# Sequence changes in a minibinder against MsrA

The target was peptide-methionine (S)-S-oxide reductase MsrA from an unclassified Aminobacterium.

Target sequence: GIIRGVLSTRVGYAGGDTEDPTYHNLGNHIESIQIDYDSQVISFKKLLSIFAESHDSTRVSFARQYMSAIFYSDEKQREEAFAWKEAMNRQGNRPVVTKIMPLKVFYLAEAYHQKYWLRLHRELLREYQVQYPQYEDFLNSTSVARVNGYLGGEGTLSMLEKDVPGLGLSDEGQRRLKNVVQNRD

Starting binder sequence: SEELTPEEREEVKEQLLSIVRSELGKPLKNEEVEMELFSDEEDPDIVYAILYFEEDGEIKAFLIQLRPRN

Predicted complex (target, then binder):
Amino acid sequence: GIIRGVLSTRVGYAGGDTEDPTYHNLGNHIESIQIDYDSQVISFKKLLSIFAESHDSTRVSFARQYMSAIFYSDEKQREEAFAWKEAMNRQGNRPVVTKIMPLKVFYLAEAYHQKYWLRLHRELLREYQVQYPQYEDFLNSTSVARVNGYLGGEGTLSMLEKDVPGLGLSDEGQRRLKNVVQNRD
Amino acid sequence: SEELTPEEREEVKEQLLSIVRSELGKPLKNEEVEMELFSDEEDPDIVYAILYFEEDGEIKAFLIQLRPRN
Repeated sequence: GIIRGVLSTRVGYAGGDTEDPTYHNLGNHIESIQIDYDSQVISFKKLLSIFAESHDSTRVSFARQYMSAIFYSDEKQREEAFAWKEAMNRQGNRPVVTKIMPLKVFYLAEAYHQKYWLRLHRELLREYQVQYPQYEDFLNSTSVARVNGYLGGEGTLSMLEKDVPGLGLSDEGQRRLKNVVQNRD
Repeated sequence: SEELTPEEREEVKEQLLSIVRSELGKPLKNEEVEMELFSDEEDPDIVYAILYFEEDGEIKAFLIQLRPRN
């Protein structure tokens, strides 16, 4: 995550009915991302409100019947999702196939799945592991998330040059990161 | 009245897809993905996004939970 205002990102699993899913035993969970963001820098709530107000309710309802899942976090949301599904089935010729699933638990994925691109760059990964010996601190690091984003092809060289002083990397680490970004132009 | 323009929708989708590519290593293109946004009923400051795409003839999805922090 190189987006300004994103504080940390985590990969995991959610939406299924099995306990303790893993990458190889996912059940009916789907891969998920949990993002912590600074609400004083980004307002996704405002974007949601703008999106909802301009939303074509017919298009939303139509799109939802082709979605693989609708998630709920409480009984009211569950009742609304089932009411929507029932209403759509009454309107159409084809059954709505959307699954209505609980969003009660986000299961953190295994450590080797966190920060995919960074883990492919052993020298950079080692710098952050030394800096953040506690795994939770590593996952909560904004710098780790940003470097992972740049290594994955996100952002620009101009953005990187502004970010580099704050990433906590050695001179060698900075050069390695800049080289990756420069060579993709 | 103001509407969410196609460009604004694409910008939000692009931002979230950028995170998906970097966190999950999936090289999904914007045109391959449909997005739905909704809020949590209990905490309206929490936003969810579902990104839908086709893979191997099946519709698959990623869920993104956006939590505000200070």

All structures and effects on binding are computed estimates, presumably reasonable but not measured.

(1) Introduced into the starting design, V to T at position 12 produced a predicted gain in binding. On the binder's helix, valine had rested against target L47, whereas threonine met both L47 and F44. Its similar branched shape may have suited this hydrophobic patch despite the added hydroxyl. This candidate became the current lead.

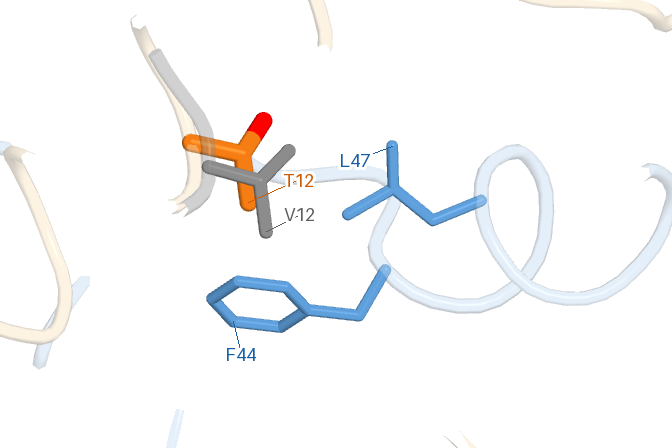
V to T at position 12, with the old side chain gray, the new one orange and target F44 and L47 blue. Here and below, any dashes link polar atoms that lie close in one sampled model; the text follows the consensus of the predictions, so the two can differ.

(2) Due to R to L at position 67, the modelled interaction was undermined. This third-strand residue kept its backbone hydrogen bonds to target I35 and Y37 but lost its salt bridge to D36, which apparently mattered more than any repulsion from target R10. Arginine was retained.

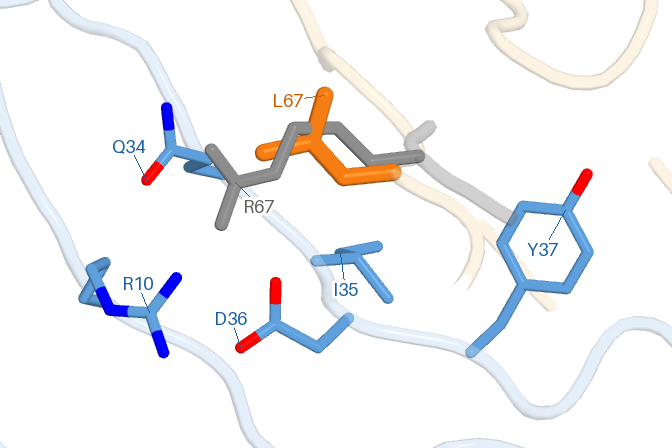
R to L at position 67, with target R10, Q34, I35, D36 and Y37.

(3) Against the current lead, E to Q at position 2 likely lost on predicted binding and was discarded. Both residues, in the N-terminal loop, only grazed target K46, so the contacts did not explain the result.

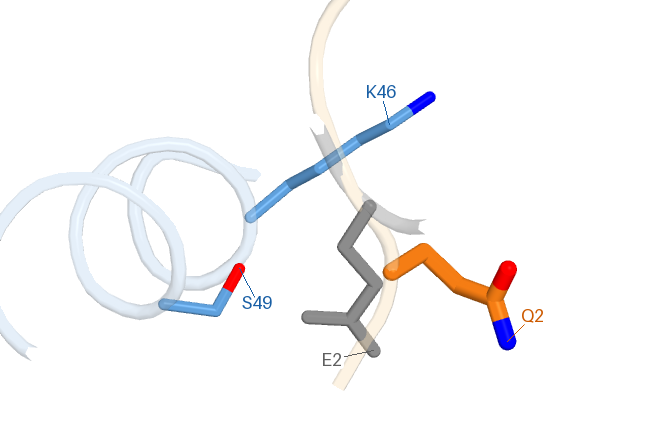
E to Q at position 2, with target K46 and S49.

(4) Relative to the current lead, S to Y at position 1 with P to M at position 68 greatly weakened the predicted association. Neither residue at position 1 engaged the target steadily. At the end of the third strand, methionine kept proline's contact with target Y37 and added S39 and L48, but binder T12 and L37 parted from target F44 and F51, respectively. Neither change was kept.

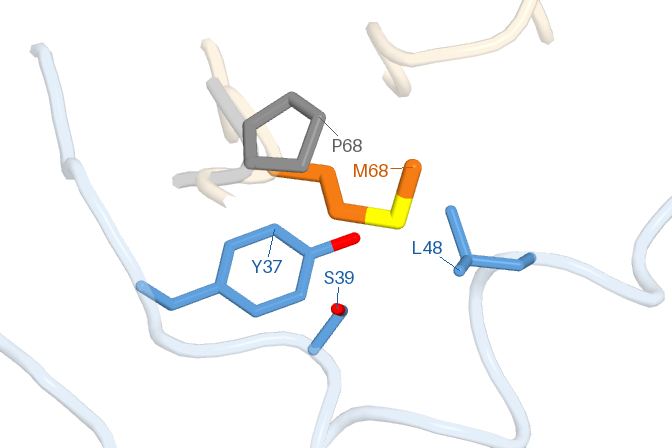
P to M at position 68, with target Y37, S39 and L48.

(5) Introduced into the current lead, L to Y at position 16 and S to K at position 22 produced a large predicted loss in binding. Position 16 exchanged target F44 for L48, while position 22 lost its backbone hydrogen bond to target N148 and lay against E154. The binder shifted, suggesting that the helix accommodated one or both larger residues poorly. Both were dropped.

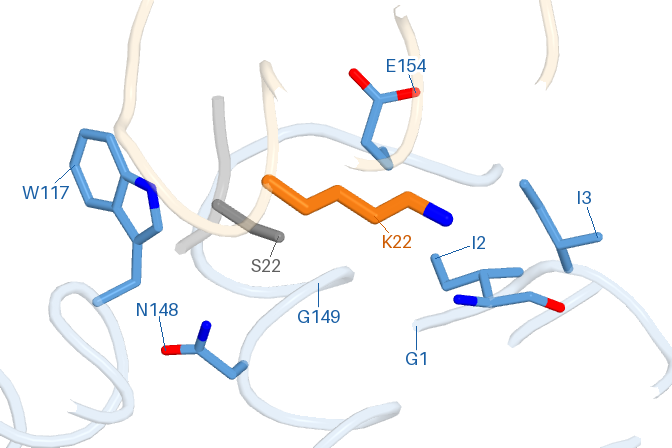
S to K at position 22, with target residues including W117, N148 and E154.

(6) Due to T to V at position 12 and Q to E at position 65, the computed interaction was severely undermined. The reversion removed position 12's contact with target F44. In the third strand, glutamate preserved glutamine's hydrogen bonds to target I33, Q34 and I35, so any cost of its charge was not evident in the contacts. The lead stood.

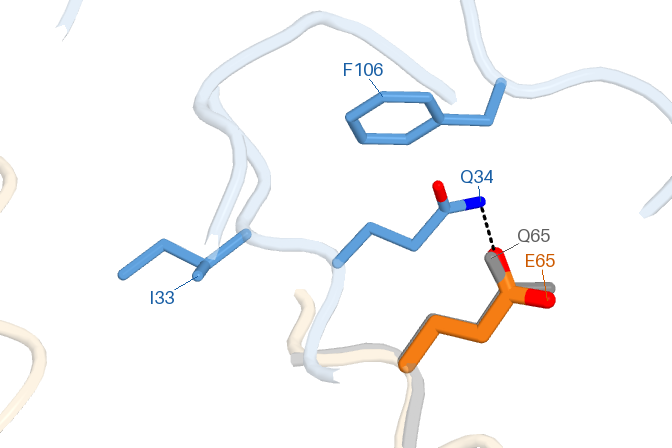
Q to E at position 65, with target I33, Q34 and F106.

(7) Against the current lead, R to K at position 21 with R to G at position 69 was predicted to lose on binding. The helix residue gave up its salt bridge to target E154 and made a backbone hydrogen bond to W117. In the C-terminal loop, glycine lost arginine's packing against target L7 and D36 and a backbone bond to S39. Either change could have been responsible, and neither was kept.

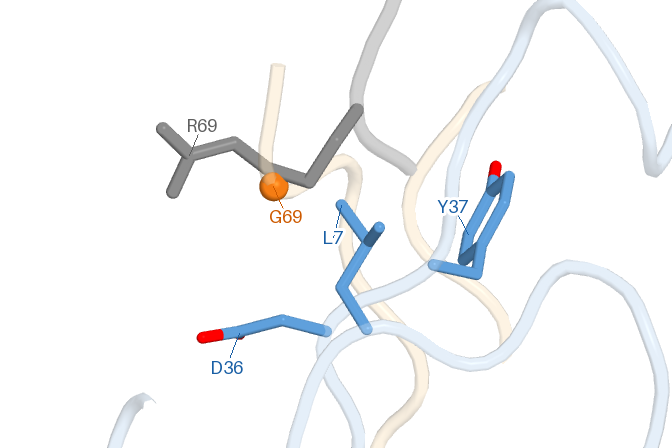
R to G at position 69, with the old binder overlaid on the new pose and target L7, D36 and Y37 shown.

(8) Relative to the current lead, E to Q at position 34 and F to H at position 62 strengthened the predicted association. Position 34, previously without a steady partner, reached from the first strand to target Y66. In the third strand, phenylalanine's packing against target E31 gave way to a hydrogen bond from histidine to that residue's backbone, and binder K26 gained a salt bridge to E31. Polar partners may suit this site, although neither change was tested alone. Both were carried forward.

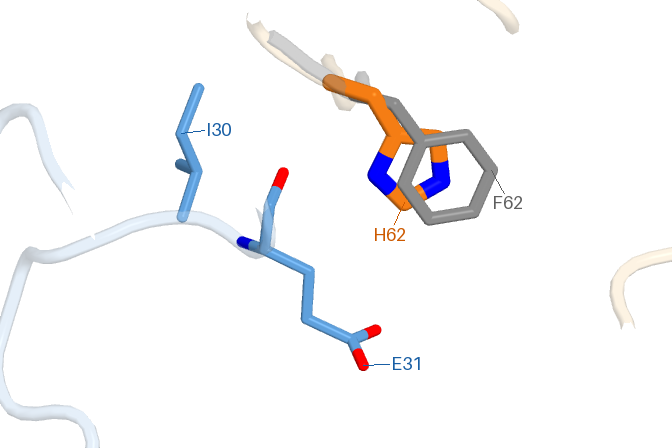
F to H at position 62, with target I30 and E31.

(9) Introduced into the current lead, Y to K at position 52 produced a loss in computed binding. The second-strand tyrosine had lain against target M67 and S68 and hydrogen-bonded to the backbone of A69. Lysine touched target Y66 and M67 but lacked that bond, suggesting that the ring and its hydroxyl fitted better. Tyrosine stayed.

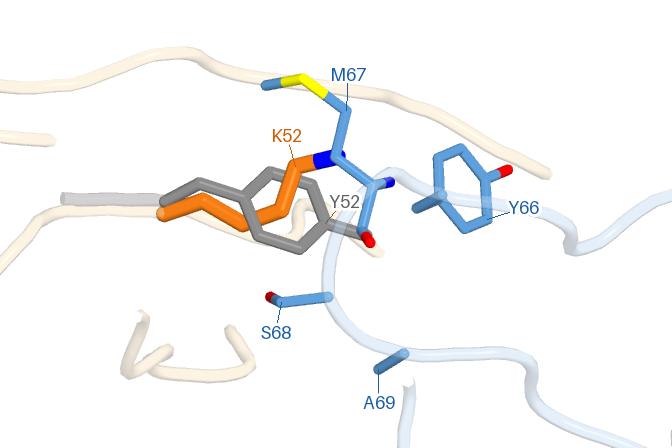
Y to K at position 52, with target Y66, M67, S68 and A69.

(10) Due to E to R at position 2 and F to Y at position 38, the modelled interaction was reinforced. Position 2 still only brushed target K46, and the first-strand ring at 38 still lay against target F71 and L103. Elsewhere, binder S22 engaged target E154 as binder R21 released it, and binder Q34 reached target F62. The contacts did not single out either change, and both entered the lead.

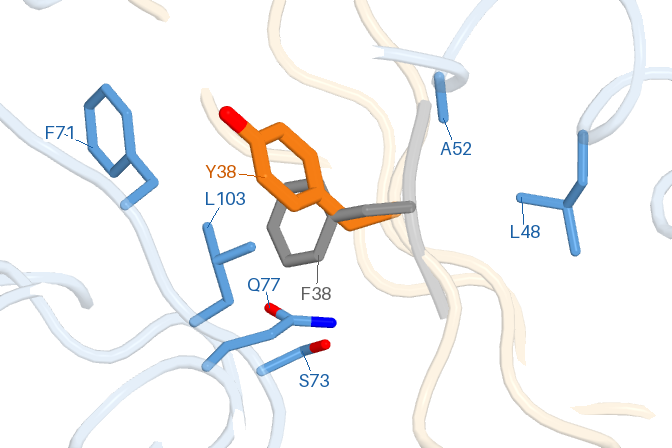
F to Y at position 38, with target residues including F71, S73, Q77 and L103.

(11) Against the current lead, R to Y at position 2 with S to P at position 18 likely lost heavily on predicted binding. Tyrosine found no stable partner, and proline stayed against target E154 without serine's hydrogen bond. Proline may also have strained the helix, though its effect was not isolated. The candidate was set aside.

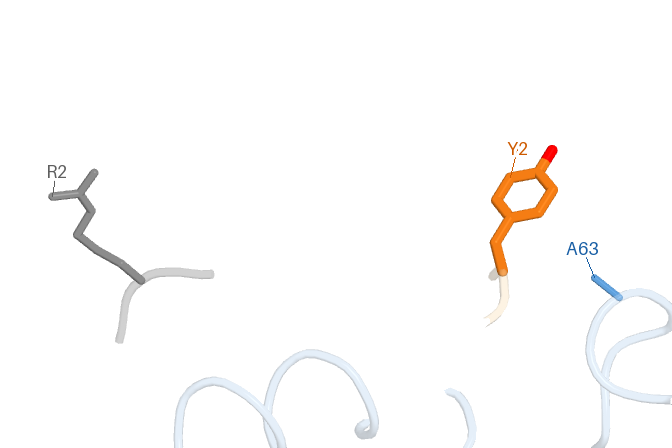
R to Y at position 2, with the old binder overlaid on the new pose and target A63 shown.

(12) Relative to the current lead, E to L at position 23 weakened the computed association. This helix glutamate had hydrogen-bonded to target T9 and N148 and formed a salt bridge with K115. Leucine kept the packing against target T9 and I33 and added V11, but could not supply those polar bonds. It was not adopted.

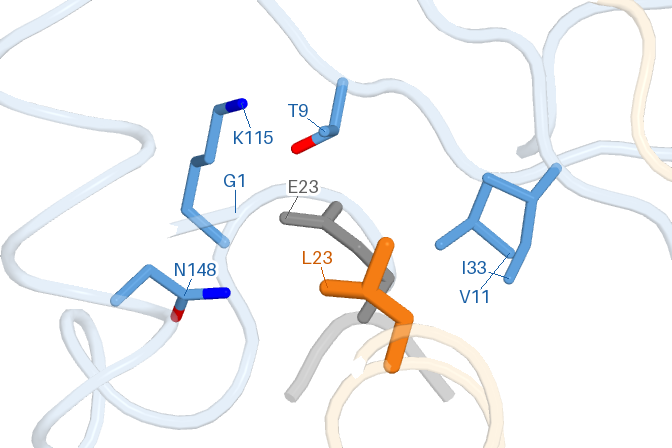
E to L at position 23, with target residues including T9, V11, I33, K115 and N148.

(13) Introduced into the current lead, E to M at position 23 produced a predicted loss in binding. Methionine spread across target T9, R10, V11 and I33 but forfeited the same bonds as leucine. Extra packing thus seemed a poor substitute for the carboxylate, and glutamate remained.

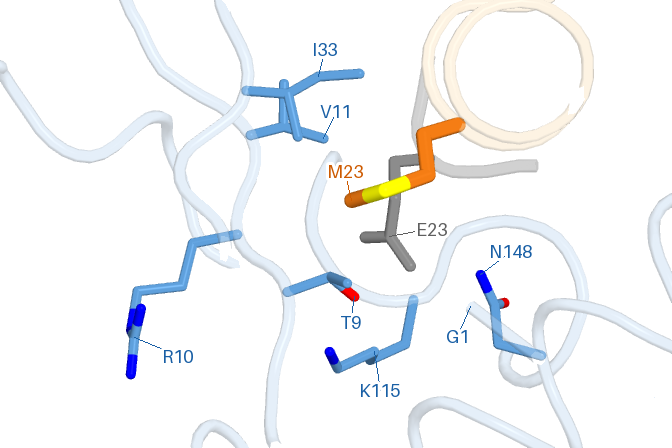
E to M at position 23, with target residues including T9, R10, V11, I33 and K115.

(14) Due to T to K at position 12, the modelled interaction was undermined. Lysine kept target L47 and hydrogen-bonded to the backbone of S43 but, like valine, missed F44. That contact may explain the preference for threonine, which was retained.

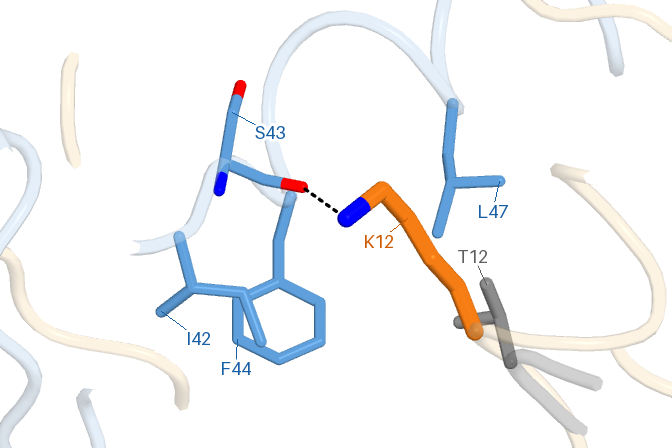
T to K at position 12, with target I42, S43, F44 and L47.

(15) Against the current lead, L to R at position 24 was expected to lose on binding by a wide margin. Leucine had nestled against target V11 and I33 from the end of the helix, whereas arginine merely skimmed E31. This nonpolar patch probably could not accommodate a long, charged side chain, and the change was rejected.

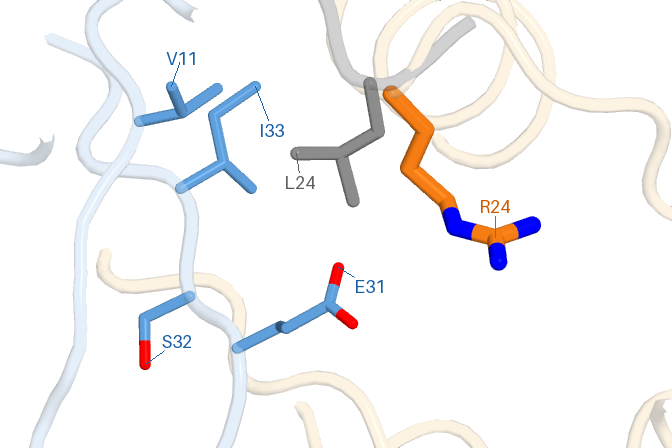
L to R at position 24, with target V11, E31, S32 and I33.

Candidate 10 was the best overall, with a confidently modelled interface and predicted binding far better than at the start. Its new residues were R2, T12, Q34, Y38 and H62.

Final binder sequence: SRELTPEEREETKEQLLSIVRSELGKPLKNEEVQMELYSDEEDPDIVYAILYFEEDGEIKAHLIQLRPRN

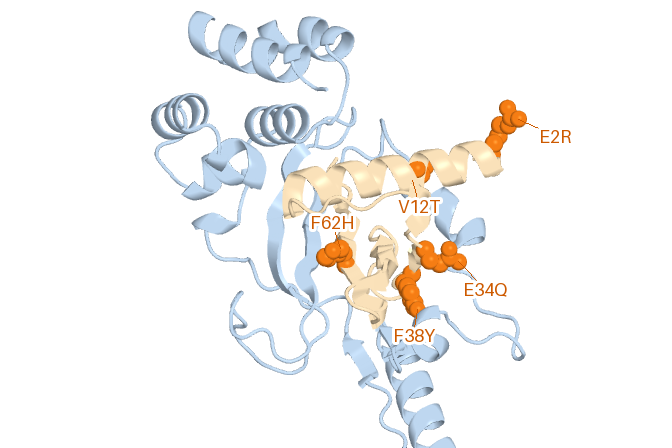
The final complex, with the target pale blue, the binder pale orange and side chains differing from the start as orange spheres.

The predictions favored a binder whose third strand paired, through the backbone at positions 63, 65 and 67, with target I33, I35 and Y37. Along the helix, they favored threonine at 12 against target F44 and L47, a carboxylate at 23 for target T9, K115 and N148, and an aliphatic side chain at 24 for target V11 and I33. In the sheet, tyrosine was preferred at 52 and a salt-bridging arginine at 67. Binder Q34 with H62, and R2 with Y38, were supported only as pairs. The predictions argued against nonpolar residues at 23 or 67, positive charge at 12, 24 or 52, and glutamine at 2. On the weaker evidence of paired changes, they also disfavored bulkier residues at 16 and 22, proline at 18, glutamate at 65, methionine at 68 and glycine at 69.